The target is a polyketide cyclase/dehydrase from Pseudomonadota.

Target sequence: MSNATQATASYSHDTIAPAATIWALFKAVSDWKNWNAGVHDCSLEGPFATGSWFTMVLPDQDVIRSQLVEVTEPRLFTDETTLGDVVVRVTHQINPLPDGRNRITYEIGVTGENAQDICTGVSSDFPQVLQGLVAKAEGRV

Starting nanobody, numbered sequentially along the chain: DVQLQASGGGSVQAGGSLRLSCVASQNISRFLFLGWYRQVPGSQRERVALISIGRTTYAGSVEGRFTISRDNAKNSIYLQMNNLKPEDSAVYYCRASNSRTYWGQGTQVTVSS

In silico complex, binder last:
């Protein structure tokens, strides 16, 4: 049934990069375009902290505004985007692994009409986004 | 990957109407943005109409004459073009996007005076 009003998905990528290096890339919102191909431009209003807004310009000039609704440095942050009656939240986590590497996890949650389809569509590039983030954090690009 | 197939173009006299159709290979409910664009040779592709969640917008030159719509069950988006003018002549492209953008192959609209 495709009429669900809630949907979630989770994507992860492991890396040898230090957590501090990954976190620095998260905080540098204006530089997200350098590793996230889904971002043409992005600007943060105020500090990288709970309550601040950022504006993301997609490659074809569509604009999305999102709010940081949780920031727990250097471990996770969650942004929230409201589009009509639909709410999209993405939590970005850095968790240590037993072998000394880190796991970066993007968790998406969508509420509202067509939540499953929107969740699938919005997160469909997350594996590539994570690959780009890891490559940048590891100094390969 | 997502394929979009646009159709419905043709030649009409000024004042006439056409309805463009665009069929997607995947469920269109998964896209935040669905739109129609047009291009004349030597110019940049311009946005004509856009559906986003909770909002529909139009270029000023077509507002009141063109209507964008969608049918999720048929994985289709449409552009109803009424009161066509010679300056509406262009290749029309449908578009679907989230972070990545997918374009249909164009369909020619020619409006004679």
């Amino acid at each position: 049934m495709s009429n669900a009003t809630q949907a979630t998905a989770s994507y992860s990528h492991d890396t040898i990069a230090p957590a501090a290096t990954i976190w620095a890339l998260f905080k540098a919102v204006s530089d997200w375009k350098n590793w996230n191909a889904g971002v043409h431009d992005c600007s943060l209003e105020g500090p990288f902290a709970t309550g601040s807004w950022f504006t993301m310009v997609l490659p074809d000039q569509d604009v999305i505004r999102s709010q940081l609704v949780e920031v727990t440095e250097p471990r996770l942050f969650t942004d929230e985007t409201t589009l009509g009656d639909v709410v999209v939240r993405v939590t970005h986590q850095i968790n240590p692994l037993p072998d000394g590497r880190n796991r970066i996890t993007y968790e998406i949650g969508v509420t509202g009409e067509n939540a499953q389809d929107i969740c699938t569509g919005v997160s469909s590039d997350f594996p590539q986004v994570l690959q780009g983030l890891v490559a940048k954090a590891e100094g390969r690009v | 990957d997502v394929q979009l197939q646009a159709s419905g173009g043709g030649s009409v006299q000024a004042g006439g109407s056409l309805r463009l159709s665009c069929v997607a290979s995947q469920n269109i409910s998964r896209f935040l943005f669905l739109g129609w664009y047009r291009q004349v040779p030597g110019s940049q592709r311009e946005r004509v109409a856009l559906i986003s969640i909770g909002r529909t917008t139009y270029a000023g030159s077509v507002e009141g004459r063109f209507t964008i719509s969608r049918d999720n069950a048929k994985n289709s988006i449409y552009l109803q073009m009424n009161n066509l003018k010679p300056e509406d002549s262009a290749v029309y492209y449908c578009r679907a996007s989230n972070s990545r953008t997918y374009w249909g192959q164009g369909t020619q609209v020619t409006v004679s005076s």

All structures and outcomes here come from computed predictions, not measurements.

## Design 1: L32Y and F33S

In the binder's CDR1, L32 touches target L83 and V122, while F33 touches target L58, D62 and I64. By the model's reckoning, L32Y with F33S makes a far weaker binder than the start. No reliable binding position emerges. Either swap may disrupt these largely hydrophobic contacts.

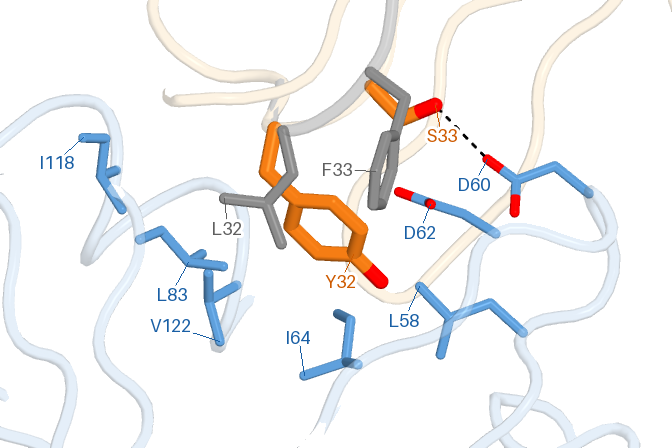
L32Y and F33S near target L58, I64, L83 and V122, with old side chains gray, new ones orange and target residues blue. The close-ups each come from a single predicted structure, whose polar contacts are dashed; the text follows the consensus of the predictions, so the two can differ.

## Design 2: I53L

I53, in CDR2, rests against target L83 and V86. The predicted effect of I53L is reduced binding, so the start remains the running best. Leucine keeps both contacts, adding target I118 and a backbone hydrogen bond to target G84. These contacts do not explain the loss.

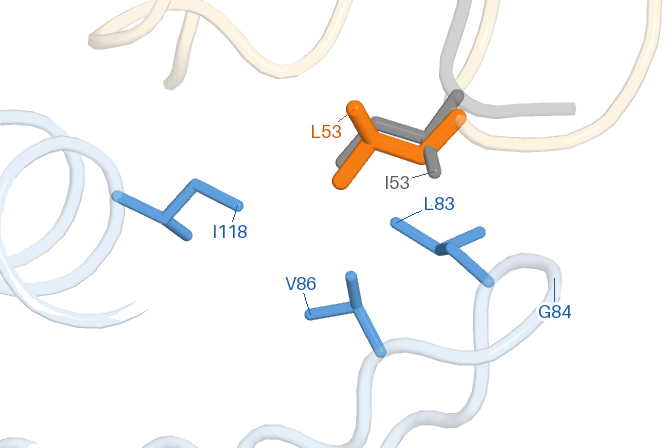
I53L beside target L83, G84, V86 and I118.

## Design 3: S29N and T101L

CDR1's S29 touches target N114 and D117, and CDR3's T101 hydrogen-bonds to target D60. The computed outcome for S29N with T101L is a gain, making this the running best.

N29 touches only D117, and L101 meets target P59. Binder Y37 now bonds to D60, while binder F33 and S99 lose contacts with target D62 and D125, respectively. Neither swap can take sole credit.

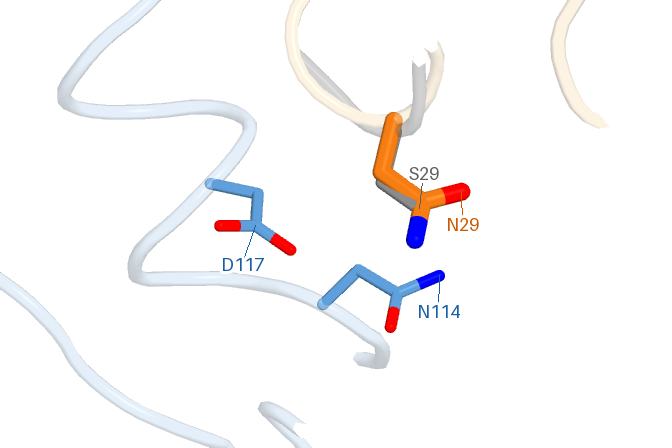
S29N beside target N114 and D117.

## Design 4: L32F and I53V

Binder L32 and I53 share target L83 and also touch target V122 and V86, respectively. With L32F and I53V, the variant is predicted to bind much less strongly than the running best. Those contacts persist, and F32 adds target V88 and I118, suggesting that shape matters more than extra contact.

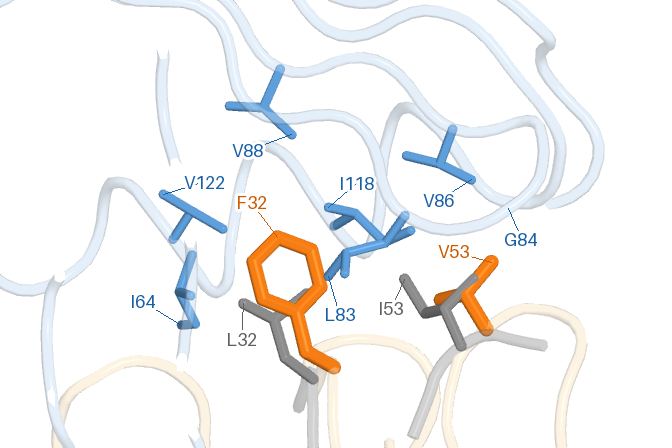
L32F and I53V among target L83, V86, V88, I118 and V122.

## Design 5: I53L on the new background

Binder I53 still lies against target L83 and V86. Per the model, I53L now sharply lowers affinity. Leucine touches the same pair, so isoleucine's branching near the backbone may simply fit better.

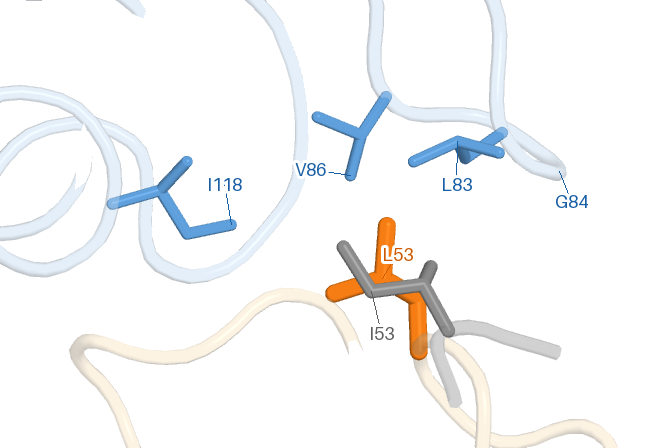
I53L near target L83 and V86.

## Design 6: I53M and S99M

Binder I53 meets target L83 and V86, and CDR3's S99 meets target G38. The I53M, S99M variant is a weaker predicted binder than the running best. M53 keeps its partners, whereas M99 shifts to target M56 and I64. Holding either flexible methionine in place may carry a cost.

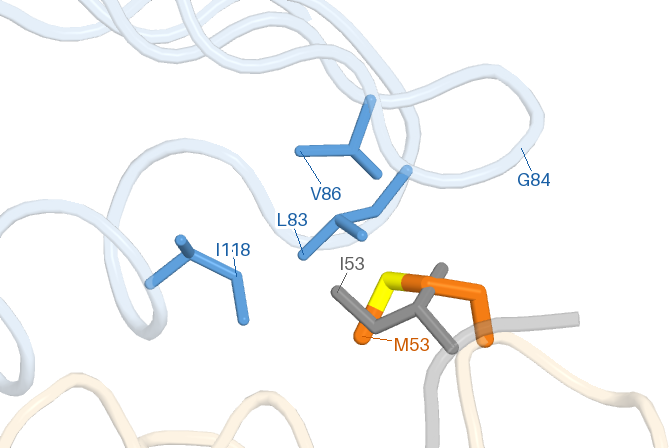
I53M beside target L83 and V86.

## Design 7: N29Q and R100H

Binder N29 touches target D117, and CDR3's R100 touches target D125. As modelled, N29Q with R100H makes a weaker binder than the running best. Yet Q29 hydrogen-bonds to target N114, and H100 bonds to D125 and reaches target G38. Losing a positive charge beside aspartate may outweigh these additions.

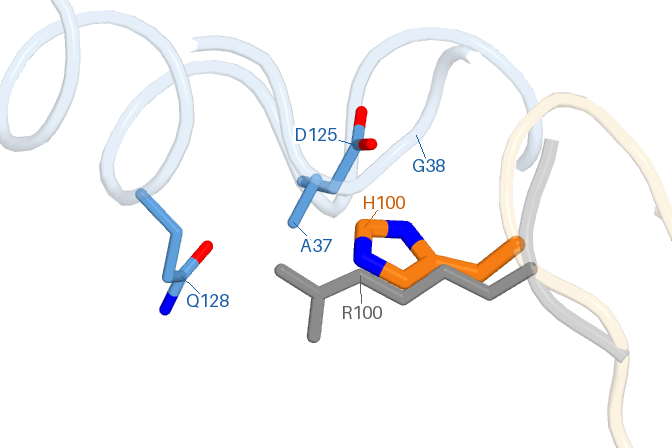
R100H near target G38 and D125.

## Design 8: R95P and N98L

In CDR3, R95 forms a salt bridge with target D60, while N98 hydrogen-bonds to target G121's backbone and touches target V122. The predicted effect of R95P with N98L is greatly reduced engagement. The binder cannot be placed reliably. Neither new side chain can make those polar links, and proline may distort the loop.

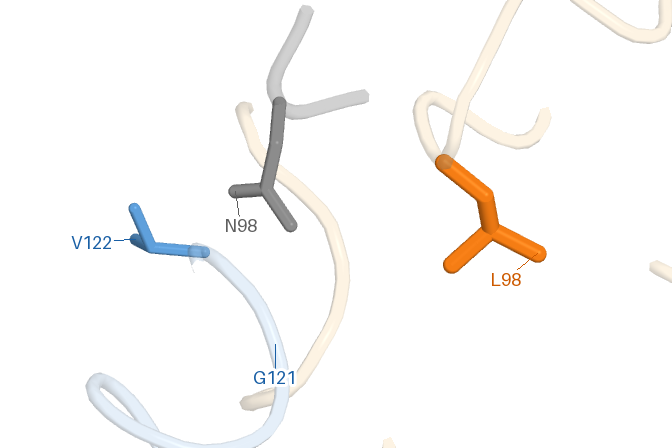
N98L, overlaid on the earlier design's pose, near target G121 and V122.

## Design 9: N98I

Binder N98, bonded to target G121's backbone, now changes alone. Against the running best, the computed outcome for N98I is a large loss. Isoleucine touches target G121 and V122, and binder F33 and S99 regain their lost contacts, but the bond to G121 disappears. That bond probably matters more than hydrophobic packing here.

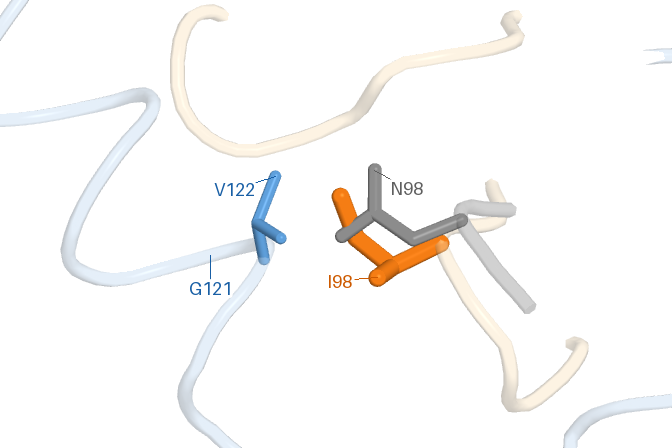
N98I beside target G121 and V122.

## Design 10: N29D and R100K

Binder N29 and R100 lie against target D117 and D125, respectively. With N29D and R100K, the variant is expected to bind far less strongly than the running best. No dependable complex emerges. Repulsion between D29 and D117 is plausible, though lysine may also substitute poorly for arginine.

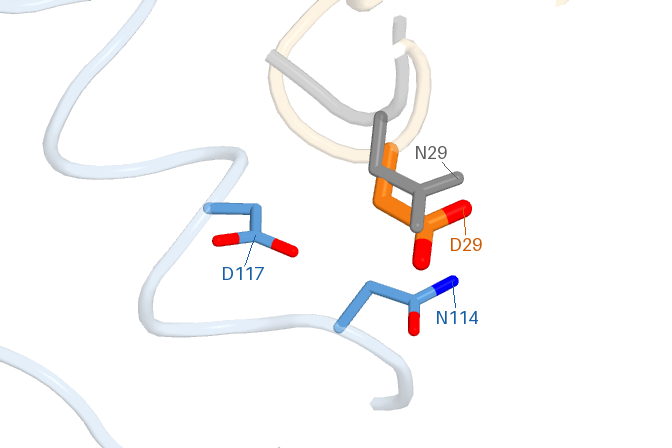
N29D near target N114 and D117.

## Design 11: R30H and I53L

CDR1's R30 touches target D117, T120 and G121, while binder I53 touches target L83 and V86. Per the model, R30H with I53L greatly lowers affinity. H30 loses T120, L53 keeps its partners, and binder Y37 gains a hydrogen bond to target D62. Given design 5, I53L alone could explain the result.

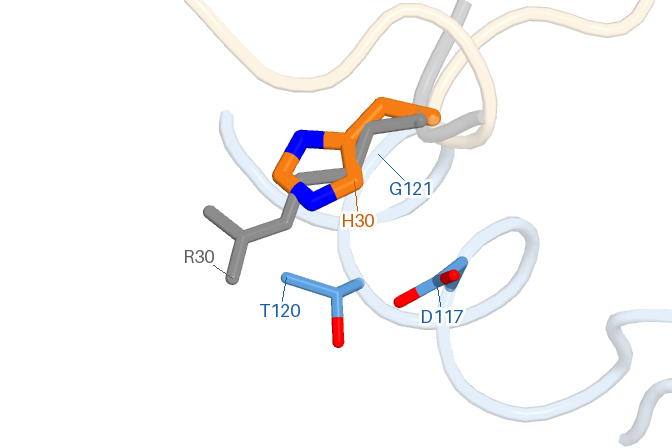
R30H beside target D117, T120 and G121.

## Design 12: R30Q and N98M

Binder R30 spans target D117, T120 and G121, and binder N98 bonds to that glycine's backbone. The R30Q, N98M variant is a far weaker predicted binder than the running best. Q30 loses G121, which M98 touches without bonding. As with N98I, the missing hydrogen bond is a likely contributor.

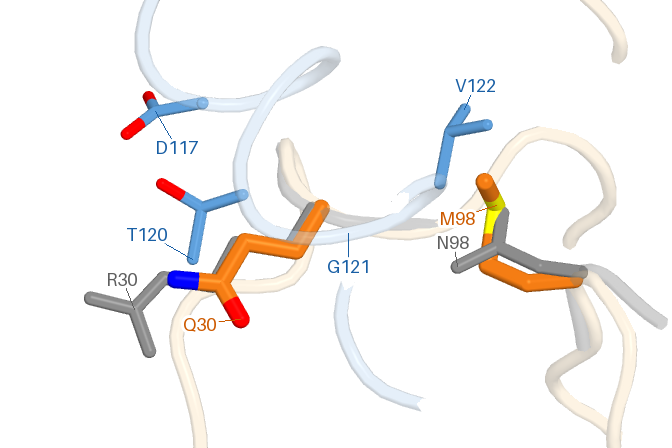
R30Q and N98M along target D117, T120, G121 and V122.

## Design 13: L101S

Binder L101 rests on target P59. By the model's reckoning, L101S makes a stronger binder, which becomes the running best.

Serine hydrogen-bonds to target D60, as the original threonine does. Binder F33 regains target D62 and binder S99 its bond to target D125, although binder R30 loses target G121 and binder Y37 its bond to D60. A small hydroxyl side chain seems to suit this acidic loop better than leucine.

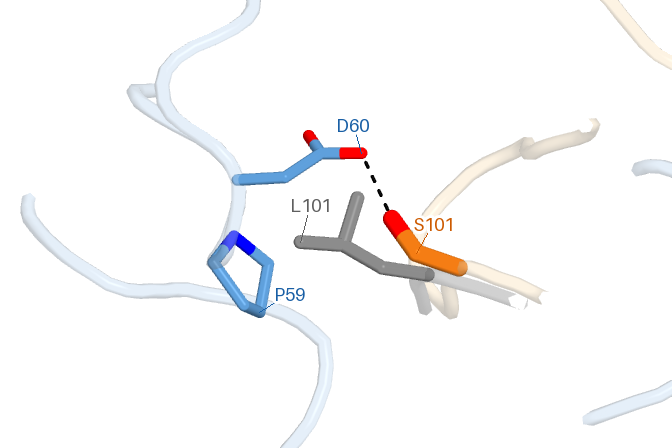
L101S beside target P59 and D60.

## Design 14: R30I and R55E

Binder R30 now touches target D117 and T120, while CDR2's R55 has no lasting partner on the target. The predicted effect of R30I with R55E is improved binding, and both are carried forward. I30 keeps only D117, and E55 likewise makes no consistent contact. The contacts do not explain the gain, and neither swap is tested alone.

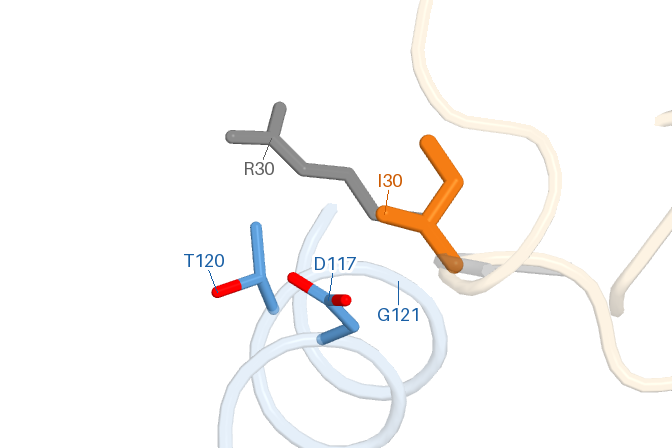
R30I near target D117, T120 and G121.

## Design 15: N29S and S52D

Binder N29 touches target D117, and CDR2's S52 makes no persistent contact. Against the running best, the computed outcome for N29S with S52D is a loss. S29 adds target N114, D52 finds no partner, and binder S101 loses its packing against target D60. Either removing asparagine or adding negative charge near an acidic surface could be responsible.

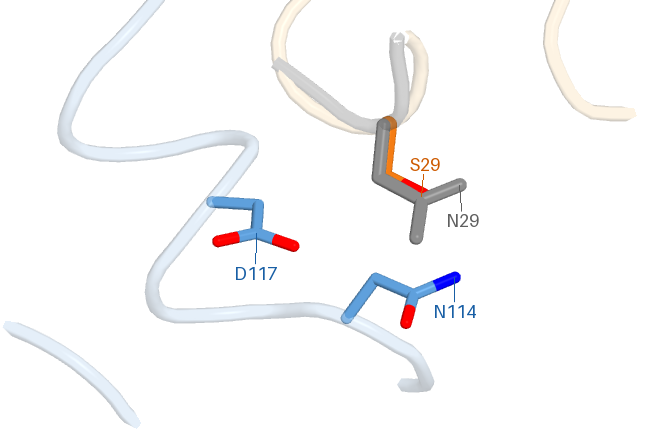
N29S beside target N114 and D117.

## What the target wants

The overall best is design 14, which carries S29N, R30I, R55E and T101S. It is predicted to bind far better than the start, with a confidently modelled interface.

Final sequence: DVQLQASGGGSVQAGGSLRLSCVASQNINIFLFLGWYRQVPGSQRERVALISIGETTYAGSVEGRFTISRDNAKNSIYLQMNNLKPEDSAVYYCRASNSRSYWGQGTQVTVSS

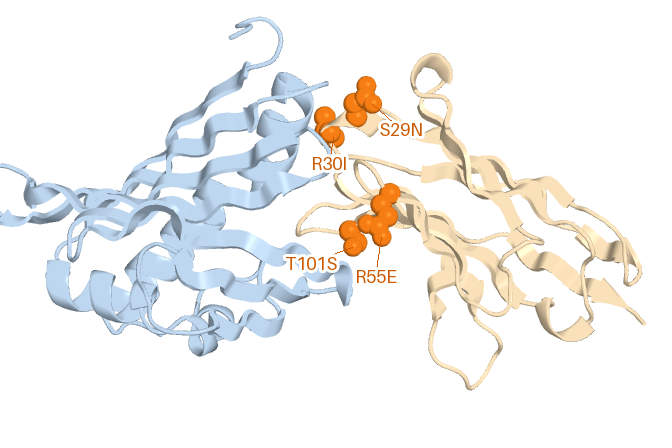
The final complex, with the target pale blue, the binder pale orange and side chains that differ from the start as orange spheres.

The predictions favor keeping binder L32, F33 and I53 against the target's hydrophobic I64, L83, V86, I118 and V122. Polar groups serve the target's aspartates: binder R47 and R95 form salt bridges with D62, while binder N27, S97, S99 and S101 hydrogen-bond to D117, D62, D125 and D60, respectively.

Single swaps give the clearest preferences in the binder: isoleucine at 53, a backbone-bonding asparagine at 98, and serine over leucine at 101. Support for binder N29, I30, E55 and R100 comes only from paired swaps. The predictions disfavor trading the hydrogen bonds at 98 and 101 for hydrophobic bulk and, less certainly, placing an aromatic ring at 32 or an acid at 29.